# Designing an antibody against a BrnT family toxin

The target, a BrnT family toxin from Acidobacteriota: MDNSNFDWDDANILHLAEHQVSPEEAEEVVLGDPMELQFAKSAQGEDRWEYLGETVPGRFLLVVISMRGEKVRVVTAYEPIRRLKLIYLRFRQETNERF

The starting antibody Fv, with its heavy and light variable domains: VH: EVQLQESGPSLVKPSQTLSLTCSVTGDSMRIVIWSWIRKFPGNKLEYMGYIFMKRNVSYHPSLKSRISITRDTSKNQYYLQLNSVTTEDTATYYCARSEENYWGQGTSVTVSS VL: DIVLTQSPATLSVTPGDSVSLSCRASQSVENYLHWYQQKSHESPRLLIKYASERESGIPSRFSGSGSGTDFTLSINSVETEDFGMYFCQQILFNPFTFGGGTKLEIK

In silico complex, binder last:
């Protein structure tokens, strides 16, 4: 399992742990075709995206990433309010297509 | 081995849309940045933008109003669309993949009446 | 946008000379800087990644140093196949800008 495209260090691992989110859970959301909430530049000029999505077992998360050095850095991740899950589920219904 | 190859018209008229395809062969399963870069006459390189995953794009601010980068993973292709071209868009266009730094051979595009 | 200034614009040398090429960034890019060689009618070739890491297959006469805003590509004992254009690129903040290039030519 090669996750070389993600930038993990003690700082962001510990930050996610404060929200009881593991690196694997955040990666599952990013890789799972999440709903994009927002794109913006950071104060320093990094590209950032906010996503809504589910882990493989179905845990619903908001995940914030930035693009740093051609790698994905997870900035934060947490369980959002339930209203956002309803918006996410509606998005999934509207965008799902047959293969 | 990953290989990238640009294809598209070599001549486009002003005000038209330039459309280019990057065809990727080899291992394309990695999660990387897929870029378009162009080289102007006079050896100046410009990073145009990238697509990450299926639809996450980020563009050079000067091009943001006229550029679109899209991807079709089922065909192992990604695309550049540049609207409303002028003679200043005459350049050699490269597709490139980050991380292992694979570049296509480049395709020359002239914008002329 | 981050501006990368390369100097000199042209460097004329005899094979066997050792040279240094400069790239200066308008703000810190930490070590997120790549060096490329581009010969006539070819695509750019990655030489050095992350300021100092030599890419696989690149001869040991190429080396990179620096961090922050000041970066150097060194070529120890230039060979005839080394003549061409050299570009730096920062990869920290999109747009991932390139420098204006240094032409290495035979004296």
């Amino acid at each position: 399992m090669d996750n070389s495209n993600f930038d993990w260090d003690d700082a962001n691992i510990l930050h996610l742990a404060e929200h009881q989110v593991s690196p694997e859970e955040a990666e599952e959301v990013v890789l799972g075709d999440p709903m994009e909430l927002q794109f913006a530049k950071s104060a320093q000029g990094e590209d950032r995206w906010e996503y809504l999505g589910e882990t493989v077992p179905g845990r619903f998360l908001l995940v914030v990433i930035s693009m740093r050095g051609e790698k994905v850095r997870v900035v934060t991740a947490y369980e959002p309010i339930r209203r956002l899950k309803l918006i996410y589920l509606r998005f999934r219904q509207e965008t799902n297509e047959r293969f | 081995e990953v290989q990238l190859q640009e294809s598209g018209p070599s001549l486009v008229k002003p005000s038209q849309t330039l459309s280019l395809t990057c065809s990727v062969t080899g291992d394309s399963m990695r999660i990387v940045i897929w870029s378009w870069i162009r080289k102007f006459p006079g050896n100046k390189l410009e990073y145009m933008g990238y697509i990450f995953m299926k639809r996450n794009v980020s563009y050079h601010p000067s091009l943001k109003s006229r550029i679109s980068i899209t991807r079709d993973t089922s065909k192992n292709q990604y695309y550049l669309q540049l609207n409303s071209v002028t003679t200043e868009d005459t350049a050699t266009y490269y597709c490139a993949r980050s991380e292992e730094n694979y570049w296509g051979q480049g395709t020359s595009v002239t914008v002329s009446s | 946008d981050i501006v990368l200034t390369q100097s000199p614009a042209t460097l004329s040398v005899t094979p066997g000379d050792s040279v240094s090429l400069s790239c200066r960034a308008s703000q810190s890019v930490e070590n997120y800087l790549h060096w490329y060689q581009q010969k006539s009618h070819e695509s750019p070739r990655l030489l050095i990644k992350y300021a100092s890491e030599r890419e696989s297959g690149i001869p040991s006469r190429f080396s990179g140093s620096g961090s922050g805003t000041d970066f150097t590509l060194s070529i120890n004992s230039v060979e005839t196949e080394d003549f061409g254009m050299y570009f730096c690129q920062q990869i920290l903040f999109n747009p991932f800008t390139f420098g204006g290039g240094t032409k290495l030519e035979i004296k």

The site spans strands bearing Asp47, Trp49 and Met67, a helical patch at Val30 and Leu31, and loops containing Asn5, Asp33, Gly69 and Glu70. Numbering is sequential along each chain. Antibody residues are marked heavy or light, and all others belong to the target.

Every structure here is predicted, and each verdict on binding comes from that computed interface, not from measurement. Each design is compared with the working design, the best so far.

## Design 1

Problem: What does light L92F, in CDR-L3, do to the starting design?

Solution: Predicted affinity decreases. Light Leu92 rests against Arg68, whereas phenylalanine only grazes Gly69, and the salt bridge from light Glu30 to Arg68 disappears. The rigid ring probably fits poorly beside the arginine. The starting design stays.

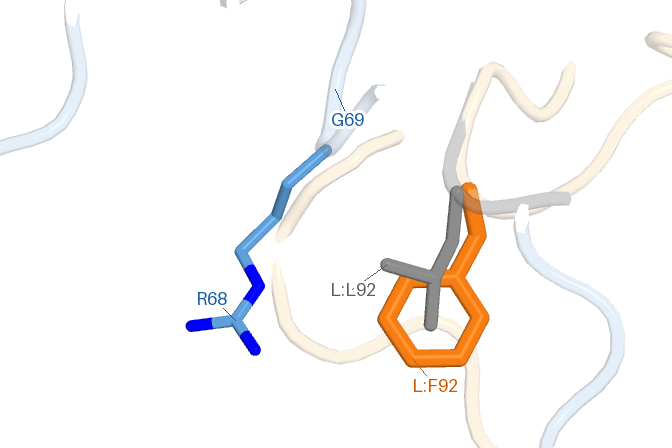
Light L92F with Arg68 and Gly69, showing the old side chain in gray, the new in orange and the target's residues in blue. Each close-up shows one of several predicted models, with close polar atoms joined by dashes; the description keeps to bonds found in a majority of the models.

## Design 2

Problem: How does heavy I33W, in CDR-H1, fare?

Solution: It decreases predicted affinity and is dropped. Tryptophan keeps isoleucine's contacts with Met67 and Glu70 and adds Gly69, but light Tyr50 loses its hydrogen bond to the Gly69 backbone. Despite new packing elsewhere, the bulky indole may crowd this loop.

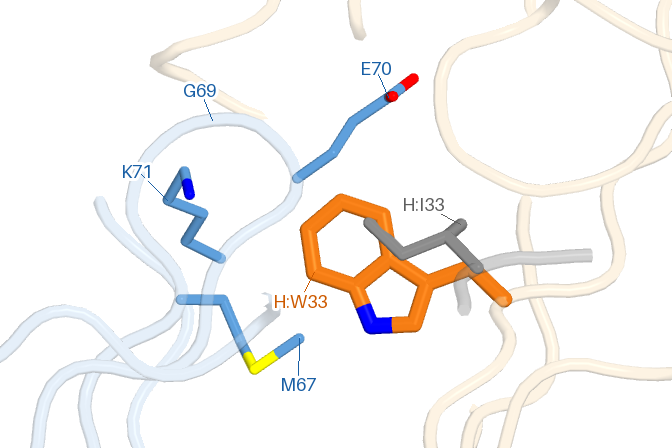
Heavy I33W with Met67, Gly69, Glu70 and Lys71.

## Design 3

Problem: What follows from light N94S, in CDR-L3?

Solution: Predicted affinity increases, making this the working design. Like asparagine, serine hydrogen-bonds to Asp47 and, through its backbone, to Lys41. Its short hydroxyl side chain also bonds to Lys41, which suggests a better fit between these charged residues. Nearby, light Leu92 gains a backbone hydrogen bond with Gly69, while light Tyr50 and light Ile91 lose touch with that glycine.

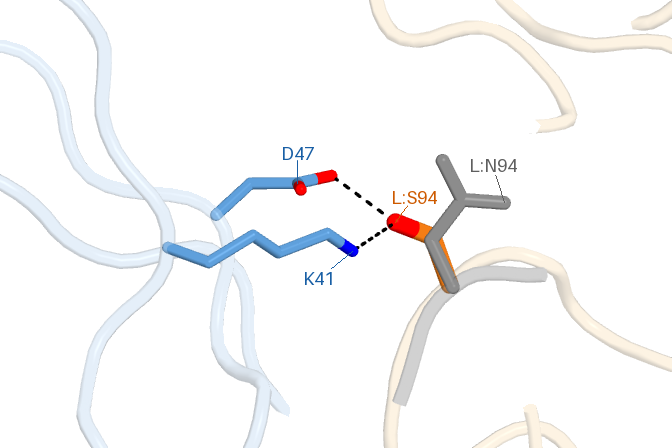
Light N94S with Lys41 and Asp47.

## Design 4

Problem: What is the effect of light I91V, in CDR-L3?

Solution: Predicted affinity is essentially unchanged. Valine lies against Glu70 just as isoleucine does, so the extra carbon seems to contribute little. The substitution is not carried forward.

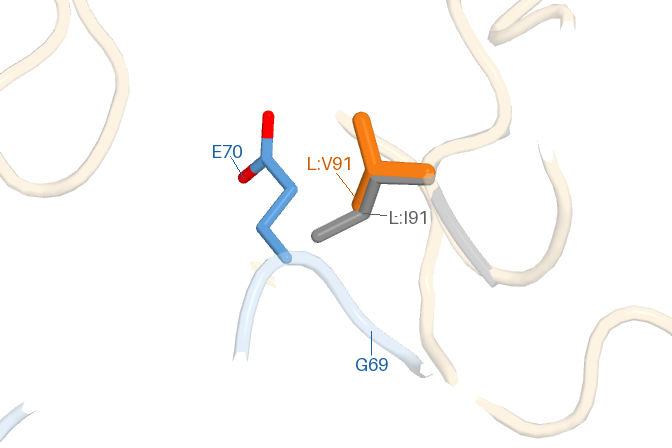
Light I91V with Gly69 and Glu70.

## Design 5

Problem: How does heavy R30W + I33W + F52K, across CDR-H1 and CDR-H2, compare?

Solution: Predicted affinity decreases sharply, and the working design stands. Beforehand, heavy Arg30 has no stable contact, heavy Ile33 touches Met67 and Glu70, and heavy Phe52 lies against Met67 and Val72. The new complex cannot be modelled reliably, so its contacts are unknown. Placing lysine's charge on a hydrophobic patch could be costly, but the three substitutions cannot be separated.

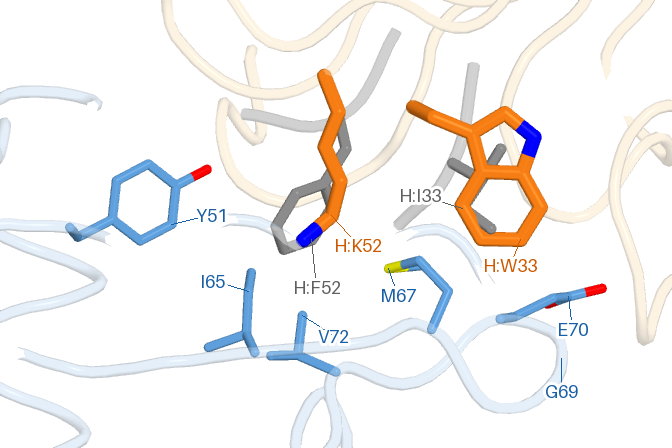
Heavy F52K + I33W with Tyr51, Ile65, Met67, Gly69, Glu70 and Val72.

## Design 6

Problem: What happens with heavy I33L + S98T and light I91N, in CDR-H1, CDR-H3 and CDR-L3?

Solution: Predicted affinity increases, and all three enter the working design. Heavy Leu33 keeps the Glu70 contact but gives up Met67. Where serine simply touches Glu70, heavy Thr98 hydrogen-bonds to it through both backbone and side chain. Light Asn91 leaves Glu70 for Gly69, forming a backbone-to-backbone hydrogen bond. Contact with Asn5 also passes from heavy Ile31 to heavy Arg30 and heavy Val32.

Better polar pairing with the Gly69–Glu70 loop plausibly explains the gain, though no single substitution can take credit.

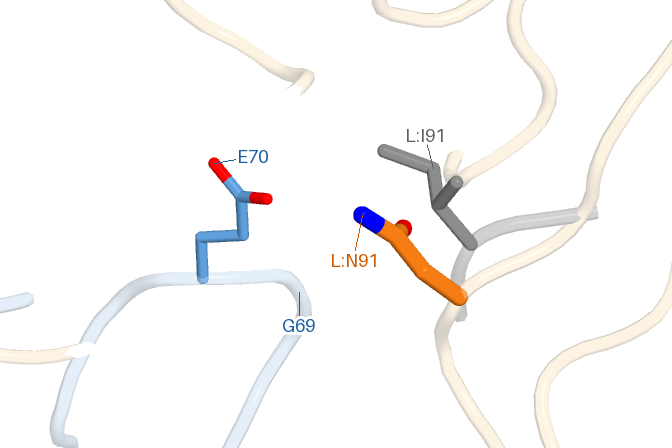
Light I91N with Gly69 and Glu70.

## Design 7

Problem: What does heavy R55G, in CDR-H2, do?

Solution: Predicted affinity decreases, so arginine stays. Heavy Arg55 forms a salt bridge with Asp33, and glycine has no side chain to replace it. Losing that charge pair is the likely cost, perhaps along with a floppier loop.

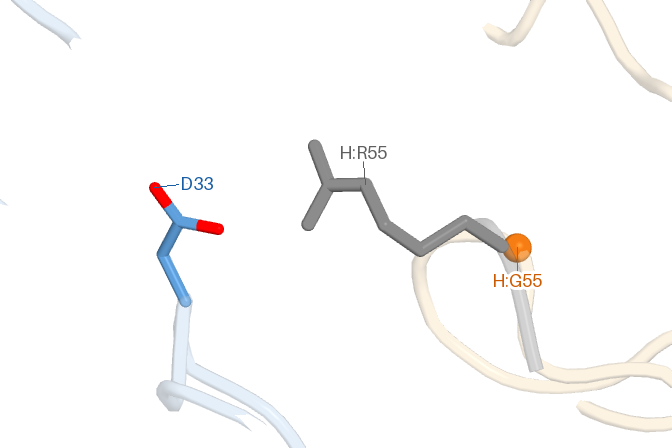
Heavy R55G with Asp33.

## Design 8

Problem: How does light S94N, restoring the original CDR-L3 residue, fare in the current working design?

Solution: A large decrease in predicted affinity rules it out. Serine hydrogen-bonds to Lys41, Asp47 and, by now, the Gly45 backbone, while asparagine holds no lasting contact. Heavy Tyr50 also loses Asp47 and Trp49. Asparagine does form hydrogen bonds in the starting design, so its fit apparently depends on its surroundings, but serine is favored in both settings.

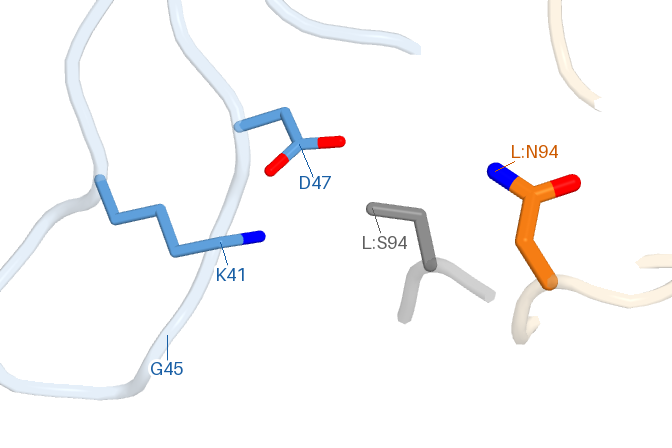
Light S94N with Lys41, Gly45 and Asp47.

## Design 9

Problem: What comes of light E30Q + P95G + F96D, in CDR-L1 and CDR-L3?

Solution: Predicted affinity decreases steeply, and none is kept. Neutral glutamine forfeits the salt bridge from light Glu30 to Arg68. Light Pro95 and light Phe96 only brush Lys41 and Gly69, respectively, and their replacements make no stable contact. Light Tyr32 and light Leu92 also let go of Arg68. Both the lost charge pair and a loosened CDR-L3 could contribute.

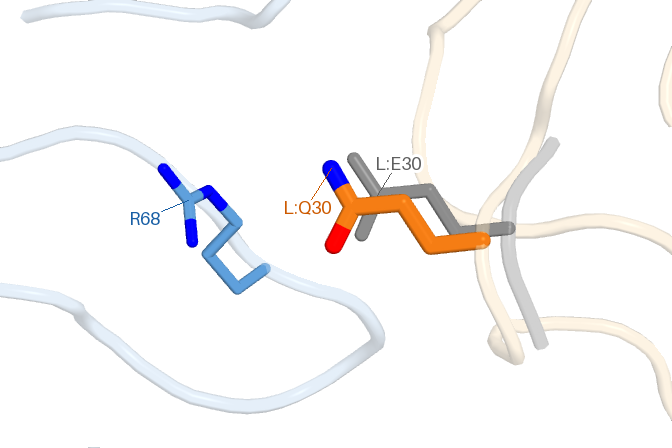
Light E30Q with Arg68.

## Design 10

Problem: What is the result of heavy R30Y + Y50I + R55Y, in CDR-H1 and CDR-H2?

Solution: The predicted affinity decreases greatly, leaving the working design in place. Heavy Tyr30 preserves the backbone hydrogen bond to Asn5, which needs no particular side chain. Heavy Ile50 touches Met67 but lacks tyrosine's hydrogen bond to Asp47 and its contact with Trp49. Heavy Tyr55 loses the Asp33 salt bridge. These losses probably add up, although their shares are unknown.

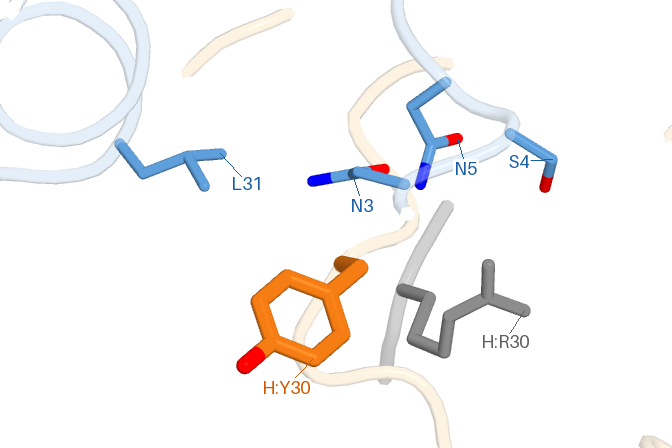
Heavy R30Y with Asn3, Ser4, Asn5 and Leu31.

## Design 11

Problem: How does heavy F52I, in CDR-H2, compare?

Solution: Predicted affinity decreases, so phenylalanine remains. Its ring nestles among Val30, Tyr51, Ile65 and Val72, whereas isoleucine meets Trp49 and Met67 instead. The salt bridge from heavy Arg97 to Glu70 goes too. Both side chains are hydrophobic, so the ring's size and flat shape appear to matter.

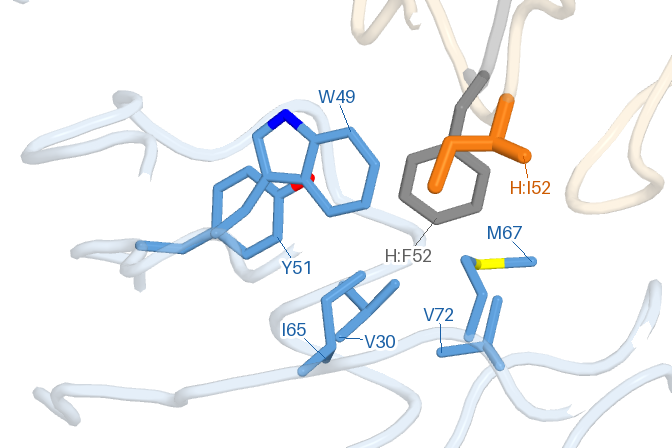
Heavy F52I with Val30, Trp49, Tyr51, Ile65, Met67 and Val72.

## Design 12

Problem: What happens with light F93L, in CDR-L3?

Solution: This substitution decreases predicted affinity and is set aside. Leucine touches Gln44, Gly45 and Glu46 just as phenylalanine does, so its own contacts do not explain the result. The ring may cover this stretch better or help position light Leu92, which now loses Arg68.

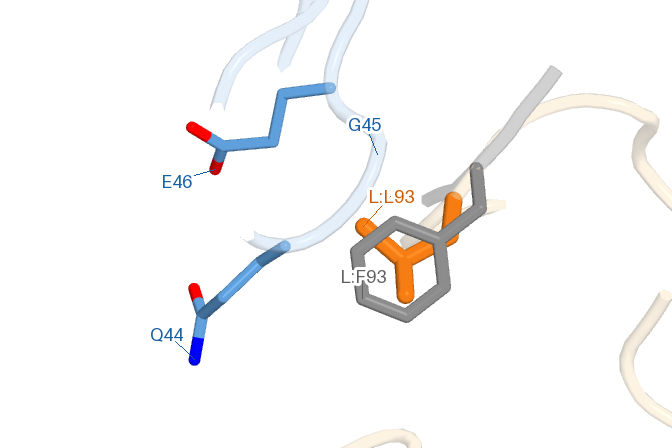
Light F93L with Gln44, Gly45 and Glu46.

## Design 13

Problem: What follows from heavy Y50Q, in CDR-H2?

Solution: Predicted affinity decreases, and tyrosine is retained. Heavy Tyr50 hydrogen-bonds to Asp47 while leaning against Trp49, and glutamine does neither. Polarity alone seems insufficient: tyrosine offers a broad packing surface and holds its hydroxyl at a fixed reach.

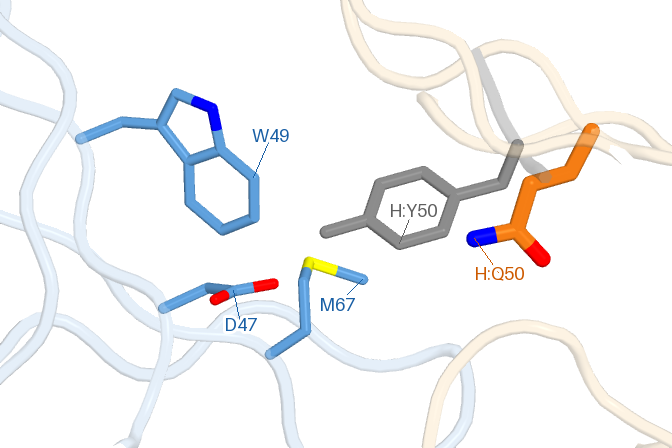
Heavy Y50Q with Asp47, Trp49 and Met67.

## Design 14

Problem: What does heavy T98Y, in CDR-H3, do?

Solution: With predicted affinity decreasing, threonine stays. Tyrosine still touches Glu70 but loses both the backbone and side-chain hydrogen bonds to it. Heavy Arg30 and heavy Val32 also release Asn5. Both residues carry a hydroxyl, but tyrosine's probably sits too far from the backbone to serve here.

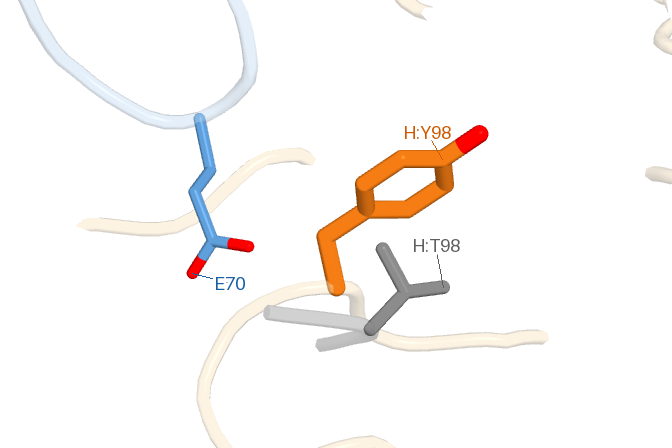
Heavy T98Y with Glu70.

## Design 15

Problem: How do heavy T98M and light L92I + S94R, in CDR-H3 and CDR-L3, fare together?

Solution: Predicted affinity decreases sharply, and the working design is unchanged. The antibody shifts on the target. Heavy Met98 merely grazes Glu70, without threonine's hydrogen bonds, and light Ile92 loses leucine's contacts with Glu46 and Arg68. Light Arg94 skims Asp47, Met67 and Gly69 in place of serine's bonding network. Long side chains may not fit where short hydroxyl ones do, but the shift obscures individual effects.

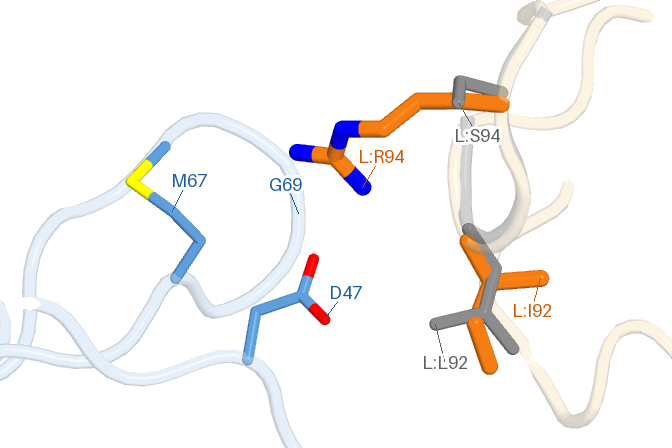
Light S94R + L92I with Asp47, Met67 and Gly69, the old binder laid onto the new pose.

## Design 16

Problem: What is the effect of heavy N56S, in CDR-H2?

Solution: Predicted affinity increases, and serine joins the working design. It keeps asparagine's hydrogen bonds to Glu36 and Tyr51 and its contact with Trp49, while no longer packing against Tyr51. No new contact accounts for the gain, though the smaller side chain may make the same bonds with less strain.

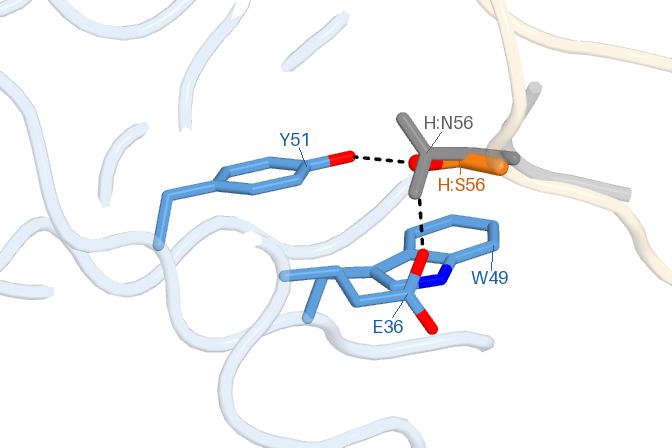
Heavy N56S with Glu36, Trp49 and Tyr51.

## What the predictions favor

Design 16 is the best overall, carrying heavy I33L + N56S + S98T and light I91N + N94S. Its interface is confidently modelled, and its predicted affinity is far above that of the starting design.

Its sequence: VH: EVQLQESGPSLVKPSQTLSLTCSVTGDSMRIVLWSWIRKFPGNKLEYMGYIFMKRSVSYHPSLKSRISITRDTSKNQYYLQLNSVTTEDTATYYCARTEENYWGQGTSVTVSS VL: DIVLTQSPATLSVTPGDSVSLSCRASQSVENYLHWYQQKSHESPRLLIKYASERESGIPSRFSGSGSGTDFTLSINSVETEDFGMYFCQQNLFSPFTFGGGTKLEIK

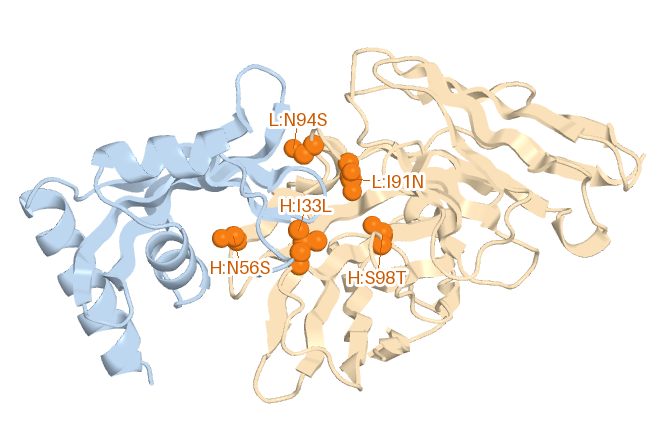
The final complex, with the target in pale blue, the binder in pale orange and side chains that differ from the start as orange spheres.

The predictions favor short hydroxyl side chains at the polar contacts: light Ser94 for Lys41 and Asp47, heavy Ser56 for Glu36 and Tyr51, and heavy Thr98 for Glu70. Heavy Thr98 arrives together with heavy Leu33 and light Asn91, and the benefit of those two is untested individually.

Aromatic rings are favored at heavy Phe52 in the hydrophobic patch, heavy Tyr50 beside Asp47 and Trp49, and light Phe93 along Gln44 to Glu46. Opposite charges complete the interface, with heavy Lys54 and heavy Arg55 facing Asp33, heavy Arg97 facing Glu70, and light Glu30 facing Arg68. Of these, only heavy Arg55 is tested alone.

The predictions argue against removing those rings or salt bridges, and against adding bulky aromatics at heavy 33, heavy 98 or light 92, around the stretch from Arg68 to Glu70.